The target, the response regulator of RpoS, had this sequence: MKKLVILVDDDPVFRYISSKMIEKVRPDFKIISFSQGKVALDFLRENYADEHLYYILLDINMPIMDGWKFLEAIEKIDFIKTEKVSIHIVSSSVDDSDIEKSKKYDLVQGFLHKPLSADRIKSIII

The starting design, a 65-residue minibinder, had this one: PTLDEQILEAAKEYLVRYAQFVAAKKRLHAAGGKDPGLIRDVERAERAYRKIAAKIAALLIKMDQ

A model of the two together, with the target as the first chain:
């Protein structure tokens, strides 16, 4: 069983720093990052495997396909299973309505404020 | 200092500045989102973290060379 972290965030600095932090905390996990939600979805459609565990760290505020559109799309993919895929929203948003909105999505396991910390990564990527 | 060391130090500052930016946004939101002083605080904090982010982005380009 492979464990994969998928970072979806249009900020290249955030992707780099988060990848290095995850590598240090969870060296046994594979890390794949995408600057666009659509590309991340295409990757999952083409490469999803039931024997893998997927931990998706998802930014909301992205151009073209924002995190909400990503969530709408992924929840309609019938082979994606809640026991194999977990999503944590990682955002600089401070709006309580975003937190409440996130609760509508079965795949979303939590809402985290940027920046990520090593302790928070340890708690969500098991 | 080596390129790796420069990136590491800049990343530490980036995390501090980004946290300050989020905290400033939280204060503005809690106050109703319209206080001019708190808006300026958010703008100042945003400029600070973006300055460090630009430094890291430049270092990342050099590392790929």
């Amino acid at each position: 069983m492979k464990k994969l972290v998928i970072l979806v965030d249009d900020d290249p600095v955030f992707r780099y720093i988060s990848s290095k932090m995850i590598e240090k905390v969870r060296p046994d996990f594979k890390i794949i990052s995408f600057s666009q939600g659509k590309v991340a979805l295409d990757f999952l459609r083409e490469n999803y495997a039931d024997e893998h565990l997927y931990y998706i760290l998802l930014d909301i505020n992205m151009p073209i396909m924002d995190g909400w559109k990503f969530l709408e799309a992924i929840e309609k993919i019938d082979f994606i299973k809640t026991e194999k895929v977990s999503i944590h929203i990682v955002s600089s948003s401070v709006d309580d309505s975003d937190i409440e909105k996130s609760k509508k999505y079965d795949l979303v396991q939590g809402f985290l404020h940027k920046p990520l910390s090593a302790d928070r990564i340890k708690s969500i990527i098991i | 200092p080596t390129l790796d060391e420069q990136i590491l130090e800049a990343a530490k500052e980036y995390l501090v500045r980004y946290a300050q930016f989020v905290a400033a946004k939280k204060r503005l939101h809690a106050a109703g989102g319209k206080d001019p002083g708190l808006i300026r605080d958010v703008e100042r904090a945003e400029r600070a973290y973006r300055k460090i982010a630009a430094k890291i982005a430049a270092l990342l380009i050099k590392m790929d060379q």

The site on the target had two parts. One was a largely hydrophobic helical face, running through V13, Y16, I17 and M21. The other was mostly loop, with S92 and V94 on one stretch and H113, K114 and P115 on another. The binder laid helix 1 across both parts, while helix 2 rested against the helical face. All structures and outcomes here are computed predictions, with nothing measured. Each mutant was built from and compared with the best design up to that point, which I call the reference.

The first mutant was Y18→L, in helix 1, where the tyrosine had rested against target S92, K114 and P115. It ranked far better and became the reference. The leucine kept K114 and P115, left S92 and reached target F14. Elsewhere, binder Y49 gained a hydrogen bond to target D11, and binder L60 met target V13. A smaller, nonpolar side chain probably fitted this spot more easily and let both helices settle.

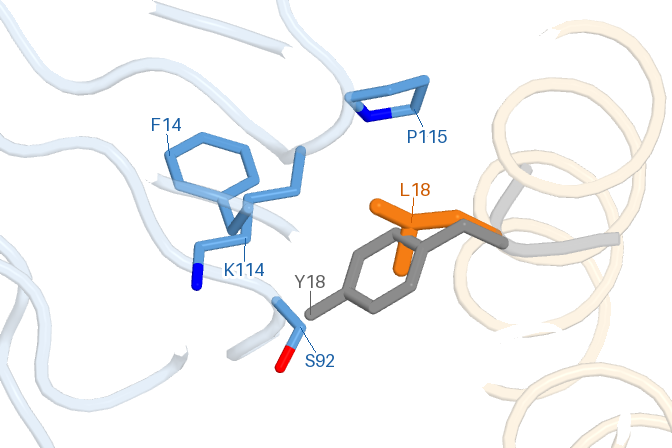
Y18→L beside target F14, S92, K114 and P115, with the old side chain in gray, the new one in orange and the target's residues in blue. Only one of the repeated predictions is pictured each time, with dashes for its possible hydrogen bonds; the description keeps to bonds found in a majority of the models.

Next door, A19→S added a hydroxyl to a side chain lying against target P115. The replacement was predicted to be tolerated, and the reference stayed as it was. Serine made the same contact, with no sign of a hydrogen bond to the target.

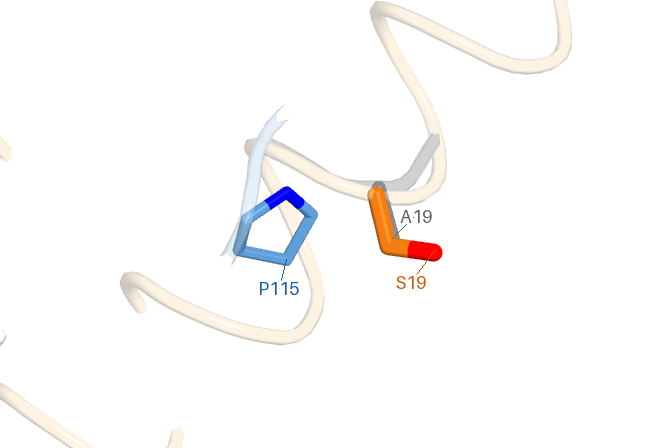
A19→S next to target P115.

Y14→A and L60→V shortened a side chain on each helix. The tyrosine had covered target V13 and I17, and the leucine target V13 and Y16. This mutant came out far behind in the prediction. It could not be placed reliably on the target, so there were no new contacts to read. Lost hydrophobic packing was the likely cause, though the pair did not separate the two effects.

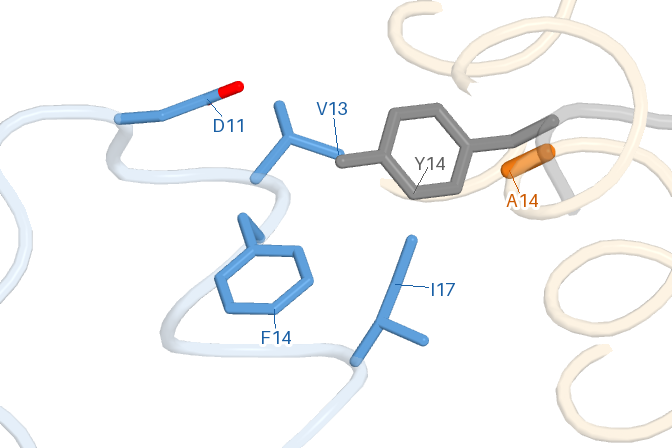
Y14→A with target D11, V13, F14 and I17.

Y14→M changed only the tyrosine over target V13 and I17. It was predicted to impair binding severely, and again no dependable bound arrangement emerged. Since methionine is hydrophobic and fairly long, I inferred that the position needed something more, perhaps the broad, rigid face of a ring.

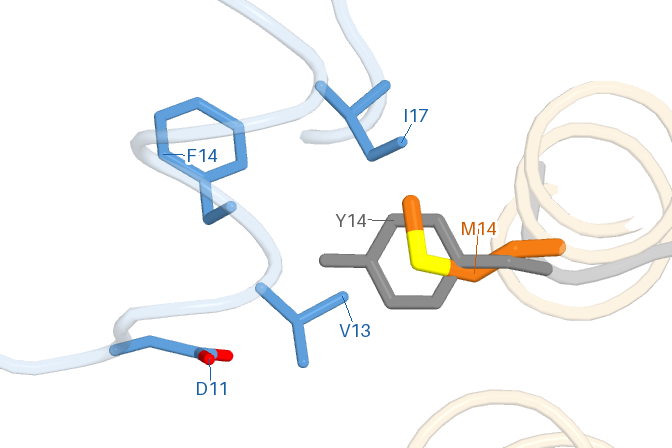
Y14→M near target D11, V13, F14 and I17.

V22→Y came together with L60→M. The valine, in helix 1, had touched target S92 and H113, and the leucine target V13 and Y16. The pair ranked worse. The tyrosine lay against target V94 and H113 and hydrogen-bonded to the latter, the methionine kept the leucine's partners, and binder I56 reached target I17. However, binder K25 and K26 both lost target V94, and K26 also lost H113. The bulky ring may have displaced the lysines, although the methionine could have shared the blame.

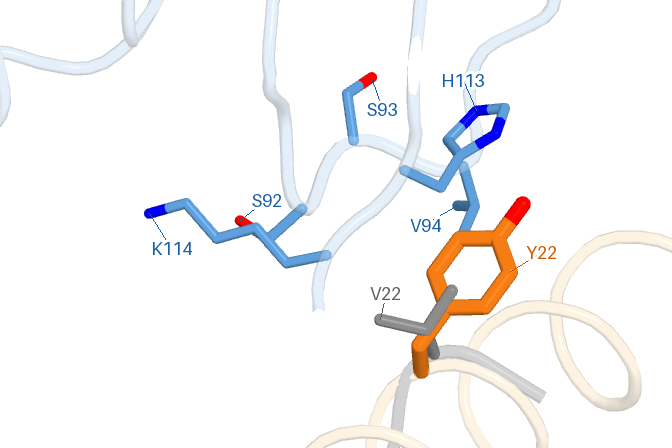
V22→Y among target S92, S93, V94, H113 and K114.

Another mutant combined D4→E with V22→T. The aspartate, early in helix 1, had only grazed target Y16, while the valine sat against target S92 and H113. This combination was predicted to be advantageous, and both replacements were carried forward. Glutamate, longer by a methylene, formed a hydrogen bond to target Y16 and a salt bridge with target K20. Threonine, much like valine in shape, stayed on H113 and hydrogen-bonded to the backbone of target K114. Binder L8 also met target K20, and binder I56 met target I17. Either replacement could have supplied the gain through its polar contacts, as neither was tested alone.

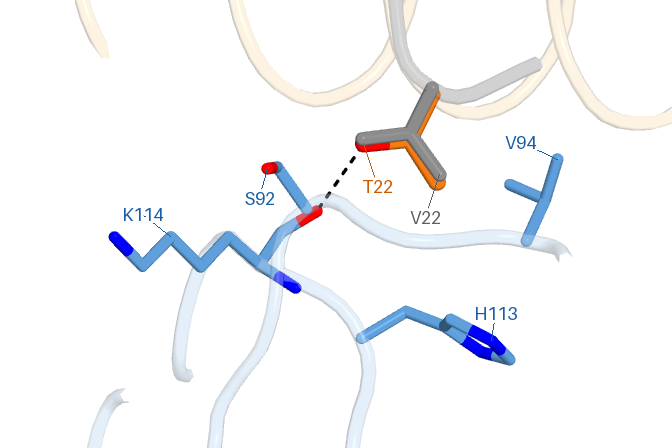
V22→T with target S92, V94, H113 and K114.

A11→M was then paired with Y14→M, a turn apart on helix 1. The alanine had touched target I17, and the tyrosine both V13 and I17. The mutant ranked far worse and gave no trustworthy model of the complex. Y14→M had been very damaging alone in the prediction, so little could be learned about position 11.

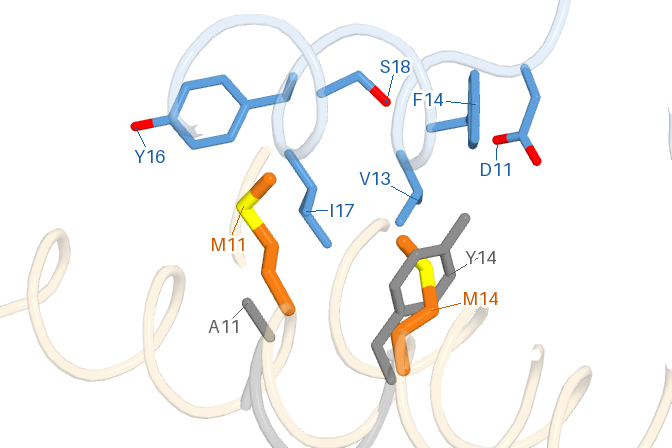
Y14→M and A11→M, laid onto the earlier design's pose, near target V13, F14, Y16 and I17.

K26→I replaced a helix 1 lysine that lay along target V94 and H113 and hydrogen-bonded to the histidine. The ranking hardly moved, and the lysine was kept. Isoleucine held on to V94 alone, which suggested that the link from this position to H113 was dispensable.

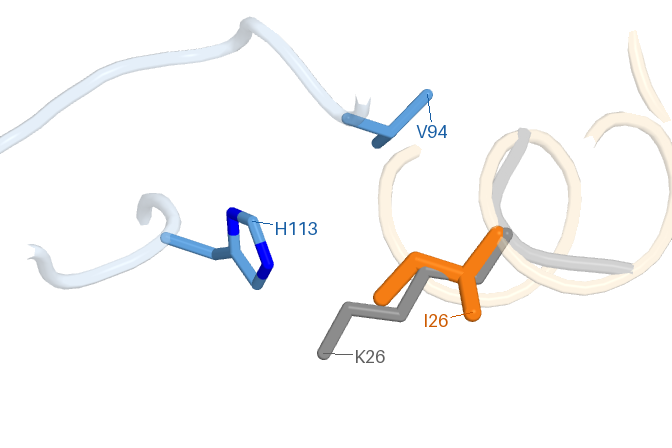
K26→I beside target V94 and H113.

L8→P changed the helix 1 leucine that leaned on target K20. It was predicted to be damaging. Proline made no lasting contact with the target, and binder E4 lost both its hydrogen bond to target Y16 and its salt bridge with K20. Lacking a backbone amide hydrogen, proline probably disturbed the helix and shifted the glutamate a turn away.

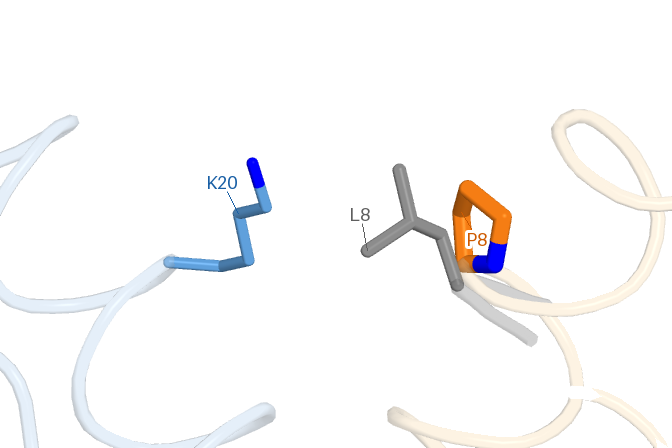
L8→P next to target K20.

P1→M altered the loop at the binder's amino terminus, where the proline had no stable partner on the target. Predicted binding was essentially unchanged. Methionine found no partner either, as one would expect outside the interface.

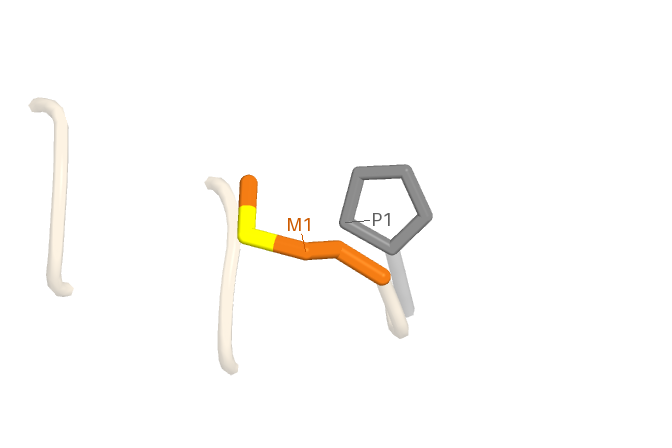
P1→M, with no target residue near enough to be drawn.

In helix 2, A57→D put a charge where alanine had just brushed target V13. This mutant came out level with the reference and was not retained. The aspartate made fuller contact with V13, but a carboxylate presumably had little to gain from a valine.

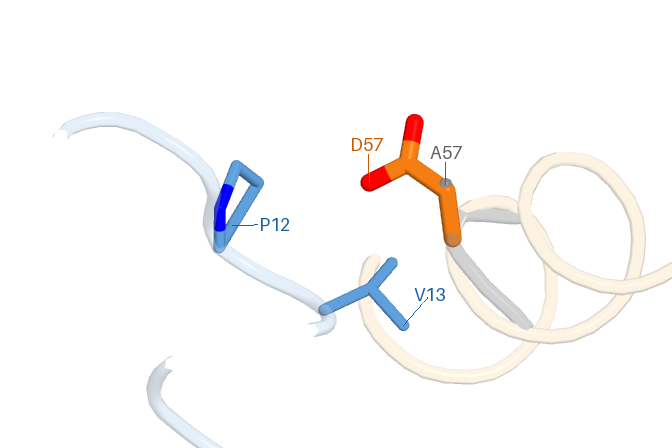
A57→D near target P12 and V13.

One turn earlier, A53→H replaced another alanine at the fringe of target V13. It was predicted to improve binding and became the reference. Histidine packed against target D11 and V13 and hydrogen-bonded to D11, so its ring seemed to fill spare room while giving the acid a polar partner. Binder L18 lost its contact with target F14, which suggested that this contact was not essential to the leucine's benefit.

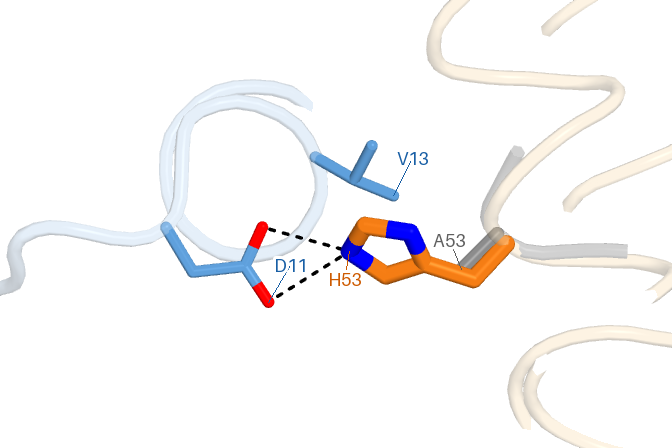
A53→H with target D11 and V13.

H29→K, late in helix 1, exchanged a histidine that rested on target V94. It ranked about the same, and the histidine stayed. Lysine kept V94 and added a salt bridge with target D96. At the rim of the site, that pairing may have only repaid the cost of shedding water and ordering a flexible side chain.

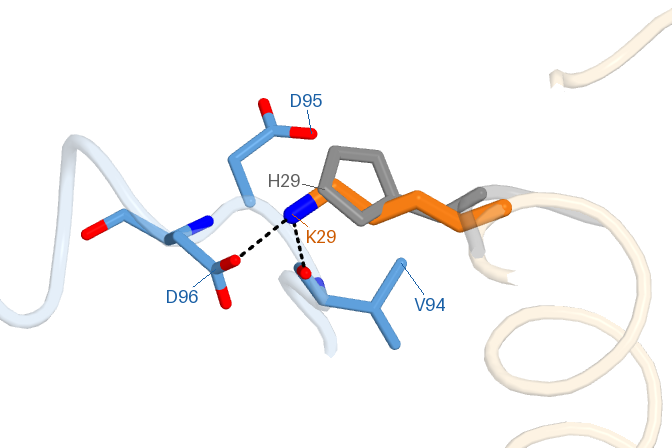
H29→K beside target V94, D95 and D96.

Y14→W and L15→W enlarged neighbouring helix 1 residues, the tyrosine over target V13 and I17 and the leucine against target M21. Together they were predicted to be tolerated, without displacing the reference. Binder W14 kept the tyrosine's partners and added target F14. Binder W15 left M21 for target P115, L116 and S117, with a hydrogen bond to the L116 backbone. The result fitted a need for an aromatic ring at position 14, but the contacts did not explain why the extra packing brought no gain.

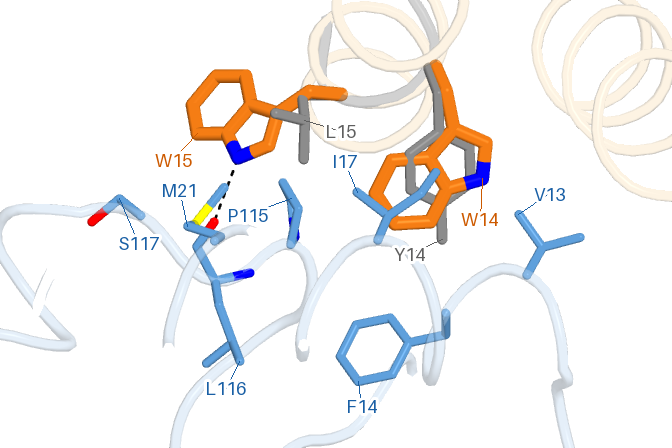
L15→W and Y14→W among target V13, F14, I17, M21, P115, L116 and S117.

A19→F returned to the alanine on target P115. The prediction put it on a par with the reference. Aromatic rings often stack well on proline, yet phenylalanine simply kept that contact and found no other.

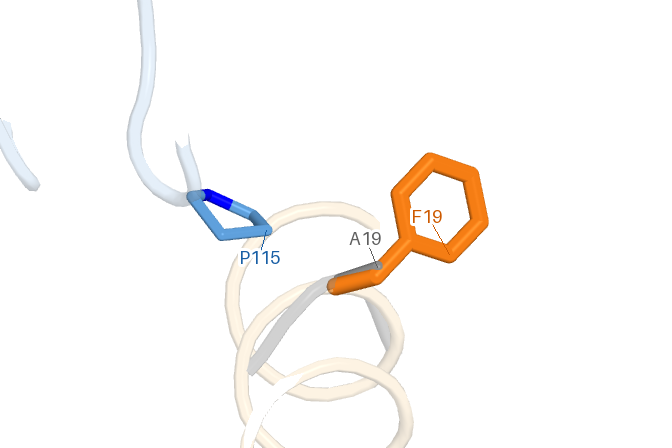
A19→F against target P115.

A11→G removed the methyl group that touched target I17. It made no appreciable difference to the ranking, and alanine was retained. Glycine only skimmed I17, and binder I56 lost it, but binder L15 picked it up and binder L18 regained target F14. Repacking by the neighbours may have offset the loss.

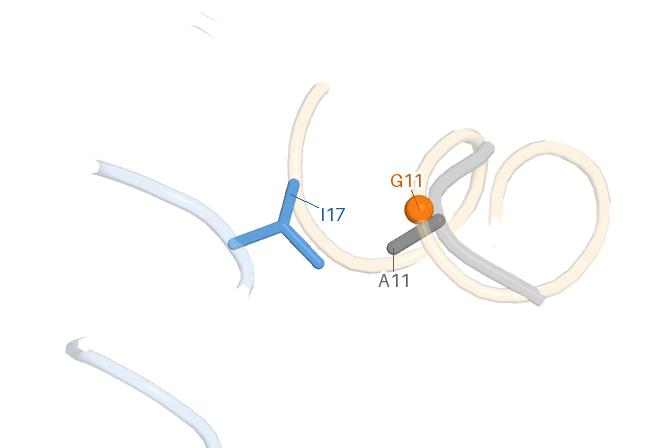
A11→G beside target I17.

A19→L placed a branched aliphatic side chain where alanine met target P115. This too was neutral in the prediction, and leucine touched the same proline. With alanine, serine, phenylalanine and leucine all ranking alike, the position probably opened toward solvent.

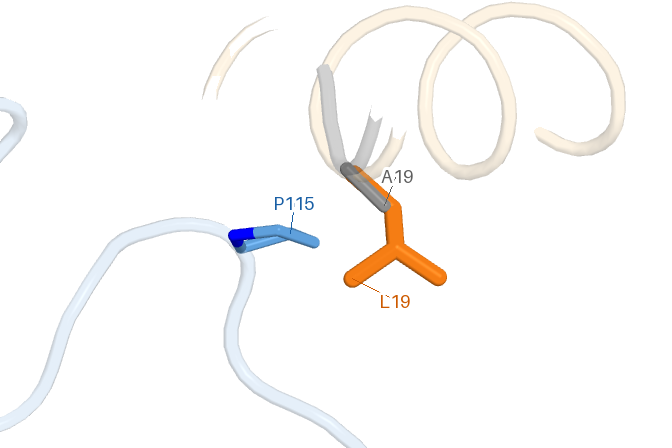
A19→L next to target P115.

The best design overall was therefore the one carrying D4→E, Y18→L, V22→T and A53→H. It ranked far better than the start, and its interface was predicted with confidence. Its sequence was: PTLEEQILEAAKEYLVRLAQFTAAKKRLHAAGGKDPGLIRDVERAERAYRKIHAKIAALLIKMDQ

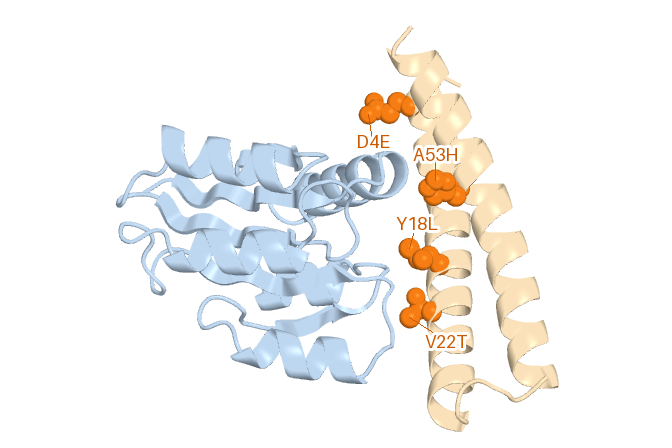
The whole final complex, with the target in pale blue, the binder in pale orange and the side chains that differ from the start as orange spheres.

Against this target, the predictions favored a hydrophobic centre on helix 1, with an aromatic ring at binder position 14 over target V13 and I17, and leucine in preference to tyrosine at 18 against target K114 and P115. Binder I7, I56, L60 and M63 completed the cover of the target's helical face, though none was tested alone. Around that centre, they favored polar side chains sized to reach a partner: histidine at 53 for target D11 and, as a pair, glutamate at 4 for target Y16 and K20 with threonine at 22 for the backbone of target K114. Binder positions 1, 19, 26, 29 and 57 accepted the replacements tried, as 11 accepted glycine, without benefit. The changes to avoid, by these predictions, were losing the ring at 14, putting proline into helix 1 at 8, and combining a bulky tyrosine at 22 with methionine at 60.